The site on this Salinimonas Hpt domain-containing protein posed a problem of mixed chemistry: a mostly helical surface on which leucine, isoleucine and methionine side chains lay among arginines, a glutamate and other polar groups. A binder had to cover the greasy parts while accommodating the charges beside them. Nothing here was measured, and every structure and outcome was a computed prediction.

Target: MSDTPITFNREGALQRLMNNETLLNRILEIFFGQAETRLSDIRQDIQQGRYSDAQATTHGLKGSAGEVGAERLHRCLGDLEKALKENSAQAEELYKVAVVEYQQFSQQAR

Starting design, a 66-residue minibinder: SSKAERKAAKLRQKLLKLVEKAAKTIKSKDEARAWFERVLKENPGFSGLSGPFLEAVLEDFLDSVQ

Computed backbone of the complex, before any changes:
């Protein structure tokens, strides 16, 4: 398996769900119904200095991204989560990267 | 993949198999919803899985019963 993440690994996500395409489509629908609100909450918490709250939301979104095969988004949410745990100033830049990767995932998966 | 990710993958597959088996015997949506809630309450590992996954599994489960 390649260690280079791609924007959308649909086949990998399907395999982890025992090839249940209906289930994957339901998960994707729910993911897209929630993800933009989660990203907005993360941004607001970073802006207000609430890095622990931002980290918790990032952790949840990271797990969901992994489930749907959003590998690049999953990786950058992992980097963001680490920066938030460390109270690193890099969190703002890593958040912007996560938004870009989300948009690319959305274009491929919707 | 991390140890936590492999554990989550095993928990997801375990829950999916439990739901598949329950769908063969449970014949009402009210019973299915109660069963699913009880399984999550009795198995904290499952309740830690992602919200989109758990919601989708419940929807699929309810659609499989009358």
């Amino acid at each position: 398996m390649s260690d280079t993440p791609i924007t959308f690994n649909r086949e990998g996500a399907l395999q982890r769900l025992m090839n249940n395409e209906t289930l994957l489509n339901r998960i994707l629908e729910i993911f897209f119904g929630q993800a933009e609100t989660r990203l907005s909450d993360i941004r607001q918490d970073i802006q207000q200095g609430r890095y622990s709250d931002a980290q918790a939301t990032t952790h949840g979104l990271k797990g969901s991204a992994g489930e749907v095969g959003a590998e690049r988004l999953h990786r950058c949410l992992g980097d963001l989560e680490k920066a938030l745990k460390e109270n690193s100033a890099q969190a703002e830049e890593l958040y912007k990267v996560a938004v870009v990767e989300y948009q690319q995932f959305s274009q491929q998966a919707r | 993949s991390s140890k936590a990710e492999r554990k989550a993958a095993k928990l997801r597959q375990k829950l999916l198999k439990l739901v598949e088996k329950a769908a063969k015997t449970i014949k009402s949506k009210d019973e299915a919803r109660a069963w699913f809630e009880r399984v999550l309450k009795e198995n904290p590992g499952f309740s830690g899985l992602s919200g989109p996954f758990l919601e989708a599994v419940l929807e699929d489960f309810l659609d499989s019963v009358q």

At the start, the binder's helix 4 laid P52, F53, E55, A56 and V57 across the target's L17, L23, R26, I27 and I30, while its E59, D60 and D63 formed salt bridges with target R26. From helix 1, binder L16 met target M18 and L23. Binder R12 and the loop residue S50 both engaged target E67. Each mutant was built on the current lead, initially this design, and compared with it.

The first mutant, P52S with V57F and D60W, was annotated as strongly affinity-reducing in the prediction. In helix 4, S52 gave up proline's contact with target I30 for a hydrogen bond to S64, and F57 stayed on L23. W60 spread over target N20, T22, L23 and R26 and hydrogen-bonded to T22, but the salt bridge was gone. Binder F53 also shifted from target L17 to I27. The new contacts apparently did not repay the lost ones, though no single replacement could be blamed.

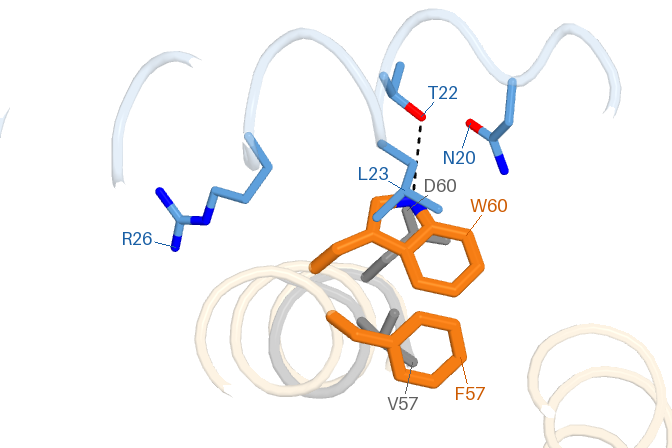
D60W and V57F beside target N20, T22, L23 and R26, with old side chains gray, new ones orange and target residues blue. Only one of the repeated predictions is pictured each time, with dashes for its possible hydrogen bonds; the text counts only contacts that most of the models share.

Given I26V, the binder was predicted to bind about as well as before. Neither side chain at this binder loop position made steady contact with the target, which probably explained the indifference. The replacement was not kept.

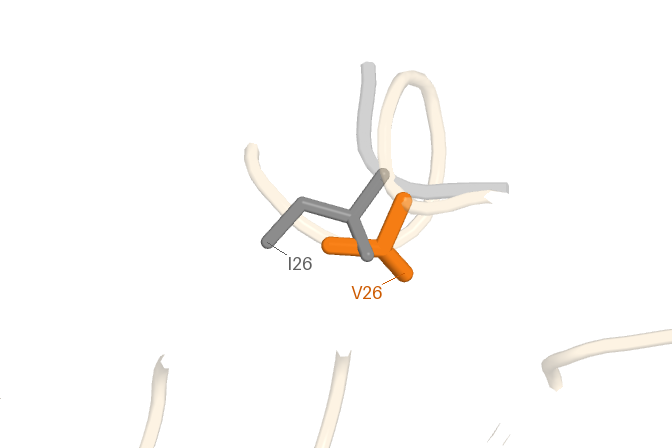
I26V, with no target residue near enough to be drawn.

The predicted affinity conferred by P52I exceeded that of the current lead. Proline had rested only on target I30, whereas isoleucine reached I27, I30, F31, S64 and E67. Binder S50 also settled against E67, although R12 lost its salt bridge there. The branched hydrocarbon appeared to fill a largely nonpolar hollow that proline had left open. This mutant became the lead.

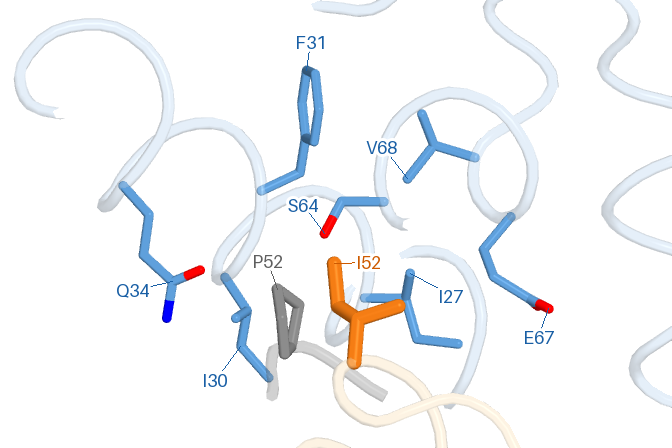
P52I among target I27, I30, F31, Q34, S64, E67 and V68.

E59T was annotated as affinity-neutral by computation. In the current lead, this helix 4 glutamate lay against target R26 and I30. Threonine retained only R26, while binder R12 gained contact with target M18. Neither the charge nor the length of residue 59 seemed essential in this setting, and the lead stood.

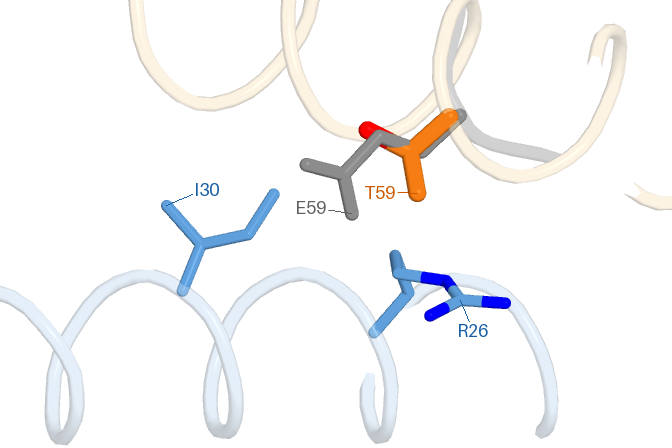
E59T next to target R26 and I30.

With Q13K, I52V and D60N, the binder was expected to bind worse. K13, in helix 1, touched target M18 as glutamine had. V52, one carbon shorter than isoleucine, no longer reached target F31, and N60 reduced the salt bridge with R26 to a hydrogen bond. Either loss could have contributed, and the mutant was dropped.

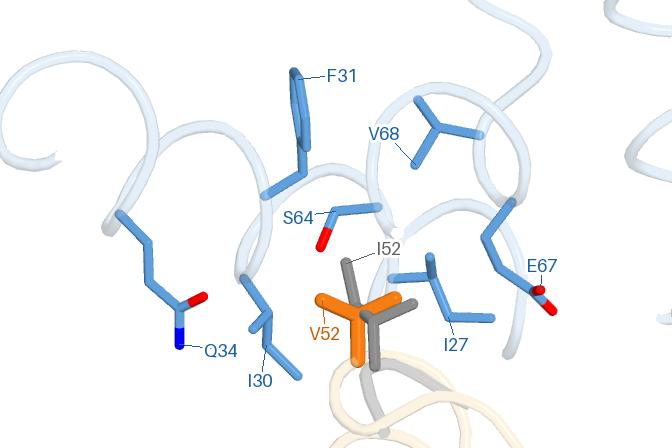
I52V among target I27, I30, F31, Q34, S64, E67 and V68.

The modelled affinity conferred by S47A, E55Q and A56G together surpassed the current lead's. Residue 47, in helix 3, had no steady target contact in either form. Q55 preserved glutamate's contact with target I30 and its hydrogen bond to Q34. G56 only grazed target L23, R26, I27 and I30, where alanine had pressed on R26 and I27. The contacts did not explain the gain, but all three replacements were carried forward.

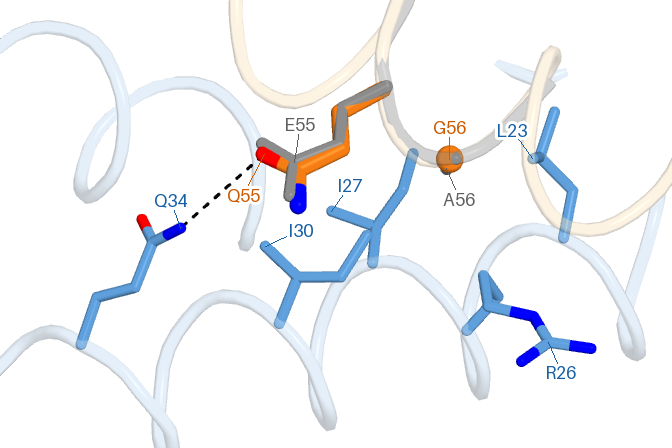
A56G and E55Q facing target L23, R26, I27, I30 and Q34.

The computed annotation for F53Y with D63Y was affinity-reducing. Y53 held target L17 but lost L23, possibly because its hydroxyl suited that nonpolar patch poorly. Y63 barely reached target R26, with which aspartate had paired, and binder E59 lost its own bridge to that arginine. Both nonpolar and ionic contacts had thinned, and the lead was unchanged.

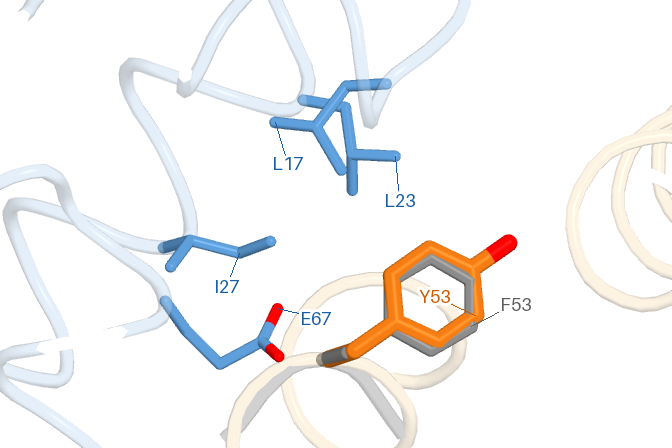
F53Y near target L17, L23, I27 and E67.

Given A9N, the binder was predicted to bind essentially no differently. The helix 1 asparagine reached target R16, which alanine had not. Binder R12 regained its bridge to E67, but lost a hydrogen bond to the R16 backbone and sat near that residue's like charge. Binder L16 gained target L17, while F53 lost L23 and E59 its bridge to R26. These changes seemed to cancel, and A9N was not kept.

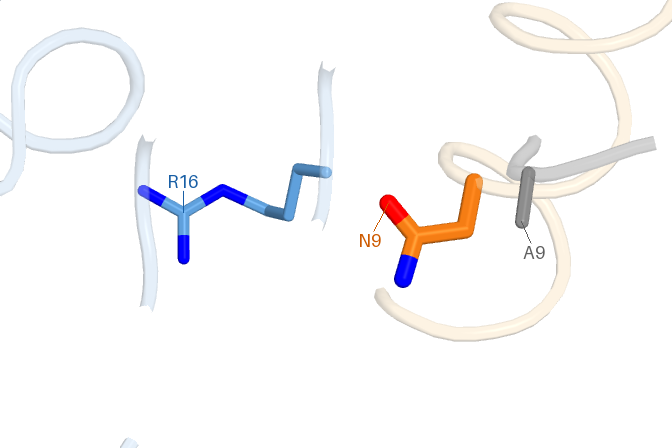
A9N beside target R16.

The predicted affinity conferred by Q55F, E59A and D63E trailed far behind the current lead's. F55 still covered target I30 but could not hydrogen-bond to Q34. A59 lost I30 and the salt bridge to R26, and binder D60 no longer lay against that arginine, although E63 kept its ion pair. Since threonine had been tolerated at 59, the missing bond to Q34 was a plausible contributor. The mutant was set aside.

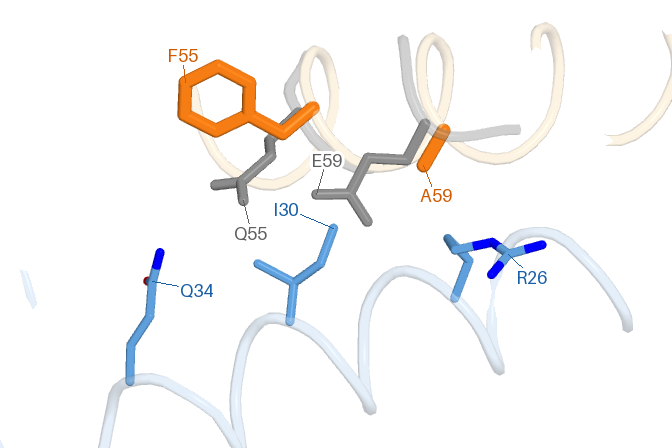
E59A and Q55F with target R26, I30 and Q34.

R12E with I52L and G56D was annotated as strongly affinity-reducing in the model. No reliable pose emerged, so the new contacts were unknown. In the current lead, R12 bonded to the backbone of target R16, I52 filled its hollow, and G56 sat close to L23, I27 and I30. Reversing a charge near target E67, moving the branch point at 52, or forcing a carboxylate against hydrocarbon could each have been disruptive. None was kept.

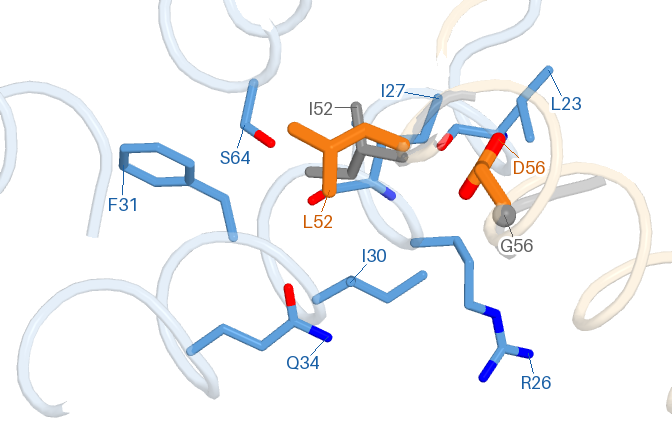
I52L and G56D laid onto the earlier design's pose, with target L23, R26, I27, I30, F31, Q34 and S64.

With R12K and L16K in helix 1, the binder was expected to bind about equally well. K12 kept the hydrogen bond to the target R16 backbone and added contact with M18 and a salt bridge to E67. K16 stayed on M18, presumably through its methylene chain, but lost L23. Binder F53 gained M18, and S50 eased away from E67. The exchange looked even, and the lead stood.

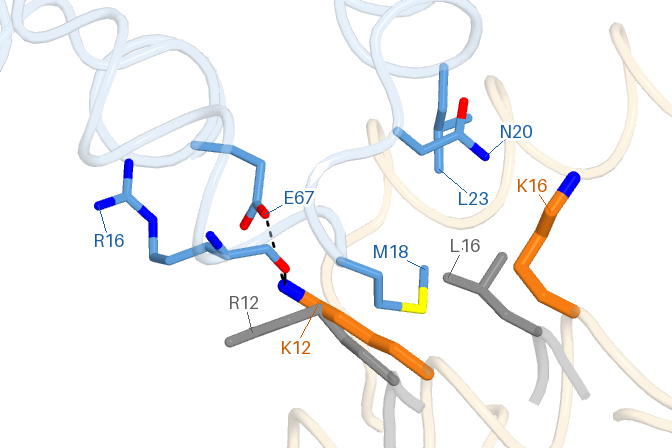
R12K and L16K near target R16, M18, N20, L23 and E67.

The computed affinity conferred by V57Q fell far short of the current lead's. Valine had sat against target L23, which glutamine hardly touched. Binder L16 lost L23 as well, and E59 lost its salt bridge to R26. This lone replacement suggested that a compact nonpolar group at 57 supported the surrounding interface in a way a flexible amide could not. Valine stayed.

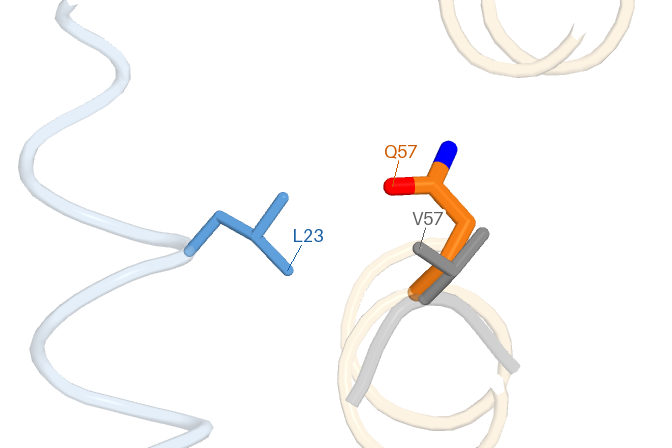
V57Q beside target L23.

The predicted annotation for Q13L with Q55L was affinity-reducing. L13 only brushed target M18, on which glutamine had rested. L55 retained target I30 but, like phenylalanine earlier, offered Q34 no hydrogen-bonding partner. Added hydrophobicity had apparently bought no packing at either position, and both were discarded.

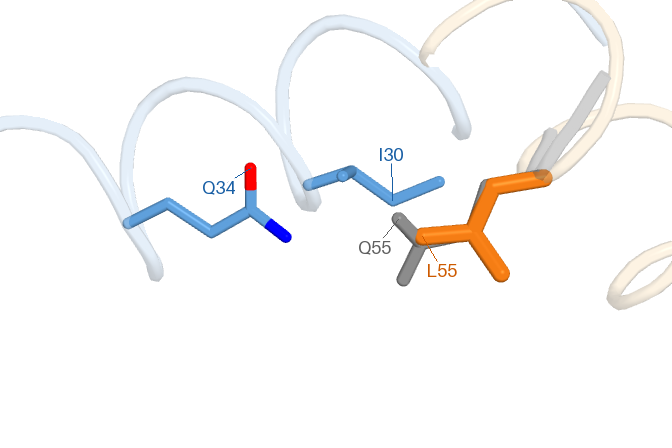
Q55L with target I30 and Q34.

Given G56A and D60N, the binder was predicted to bind much as the current lead did. The restored methyl at 56 met target R26 and I27. N60 stayed against R26, with a hydrogen bond in place of the salt bridge, but lost L23. Unless the effects had offset each other, neither glycine at 56 nor a charge at 60 was essential. Neither replacement was adopted.

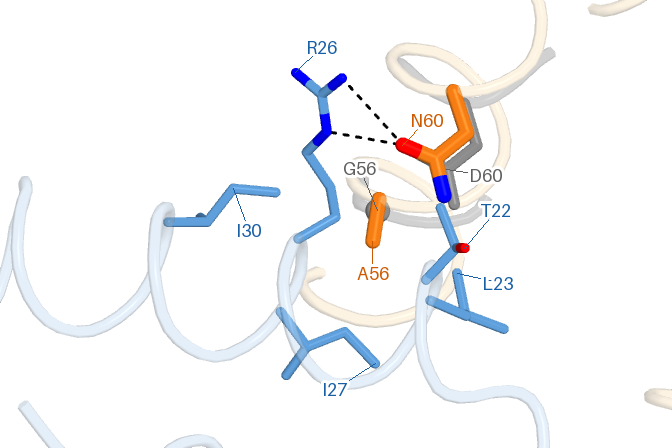
D60N and G56A facing target T22, L23, R26, I27 and I30.

The modelled affinity conferred by Q13K with D60V exceeded that of the current lead. K13 kept the contact with target M18. V60 gave up the salt bridge but lay against target T22, L23 and R26, so a small hydrophobe may have suited this edge of the nonpolar patch, although the pair's effects were not separated. Both were carried forward. With Q13K present here and D60N tolerated in the previous mutant, I52V became the likeliest cause of the earlier loss involving all three.

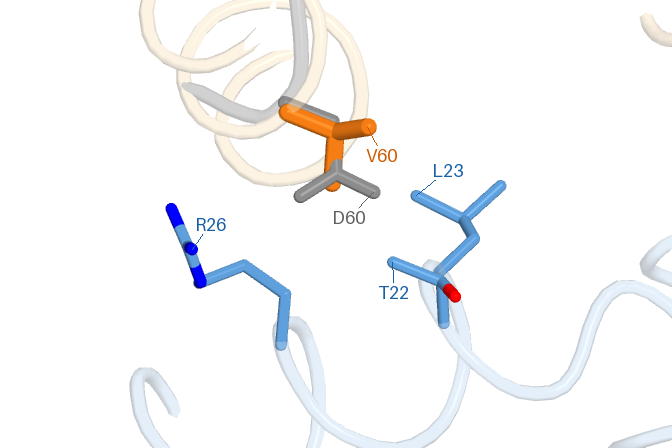
D60V against target T22, L23 and R26.

Q55L with G56S and D63S was annotated as strongly affinity-reducing by computation. L55 again lacked the hydrogen bond to target Q34, and S56 set a hydroxyl-bearing side chain against R26 and I27. S63 lost steady contact altogether, and binder E59 slipped off I30. With valine now at 60, losing another carboxylate near R26 may have been especially costly. The lead stood.

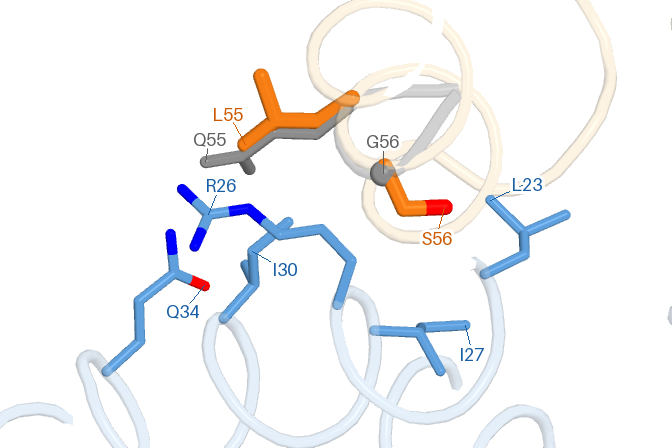
G56S and Q55L with target L23, R26, I27, I30 and Q34.

With R12M and G56A, the binder was expected to bind worse. Arginine had lain against target R16 and M18, whereas methionine only skimmed R16, L17 and E67. A56 again met R26 and I27, while binder F53 lost L23, Q55 its hydrogen bond to Q34, and E59 its contact with I30. Alanine had been tolerated before, which cast suspicion on R12M, though the background had changed. Neither was kept.

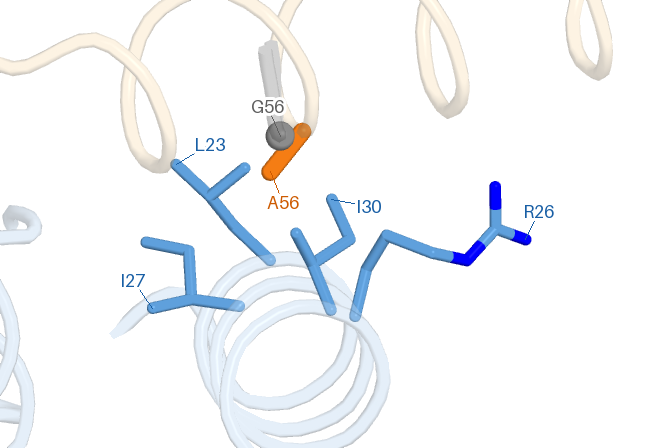
G56A facing target L23, R26, I27 and I30.

The best design overall carried Q13K, S47A, P52I, E55Q, A56G and D60V. It was predicted to bind far better than the start, with a confidently modelled interface.

Final design: SSKAERKAAKLRKKLLKLVEKAAKTIKSKDEARAWFERVLKENPGFAGLSGIFLQGVLEVFLDSVQ

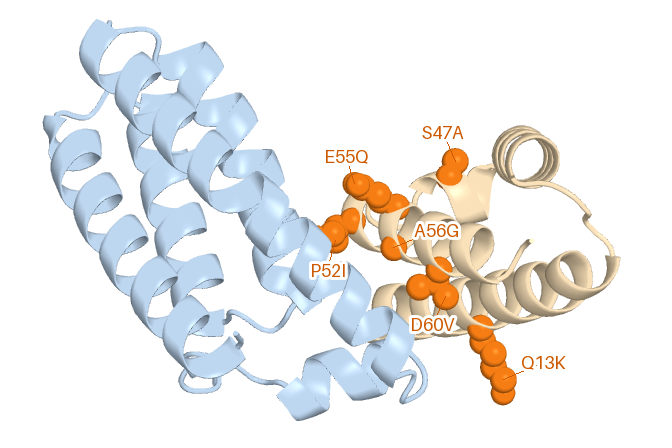
The whole final complex, with the target pale blue, the binder pale orange and side chains that differ from the start as orange spheres.

The predictions favored a closely fitted nonpolar core on the binder's helix 4. The clearest evidence, from single replacements, was for isoleucine at 52, reaching target I27, I30 and F31, and valine at 57 on L23. With less certainty, they favored phenylalanine at 53 over target L17 and L23, glycine or alanine at 56, and valine at 60.

Around that core, they favored a hydrogen-bonding side chain at binder 55 for target Q34, serine at 50 for E67, and carboxylates at 63 and, less strictly, 59 for R26. On helix 1, arginine or lysine suited 12, and the long side chains of K13 and L16 covered target M18. The replacements to avoid were a polar amide at 57 and, judging from combined mutants only, hydrophobes at 55, polar groups at 56, departures from isoleucine at 52, and loss of the charge at 12 or 63.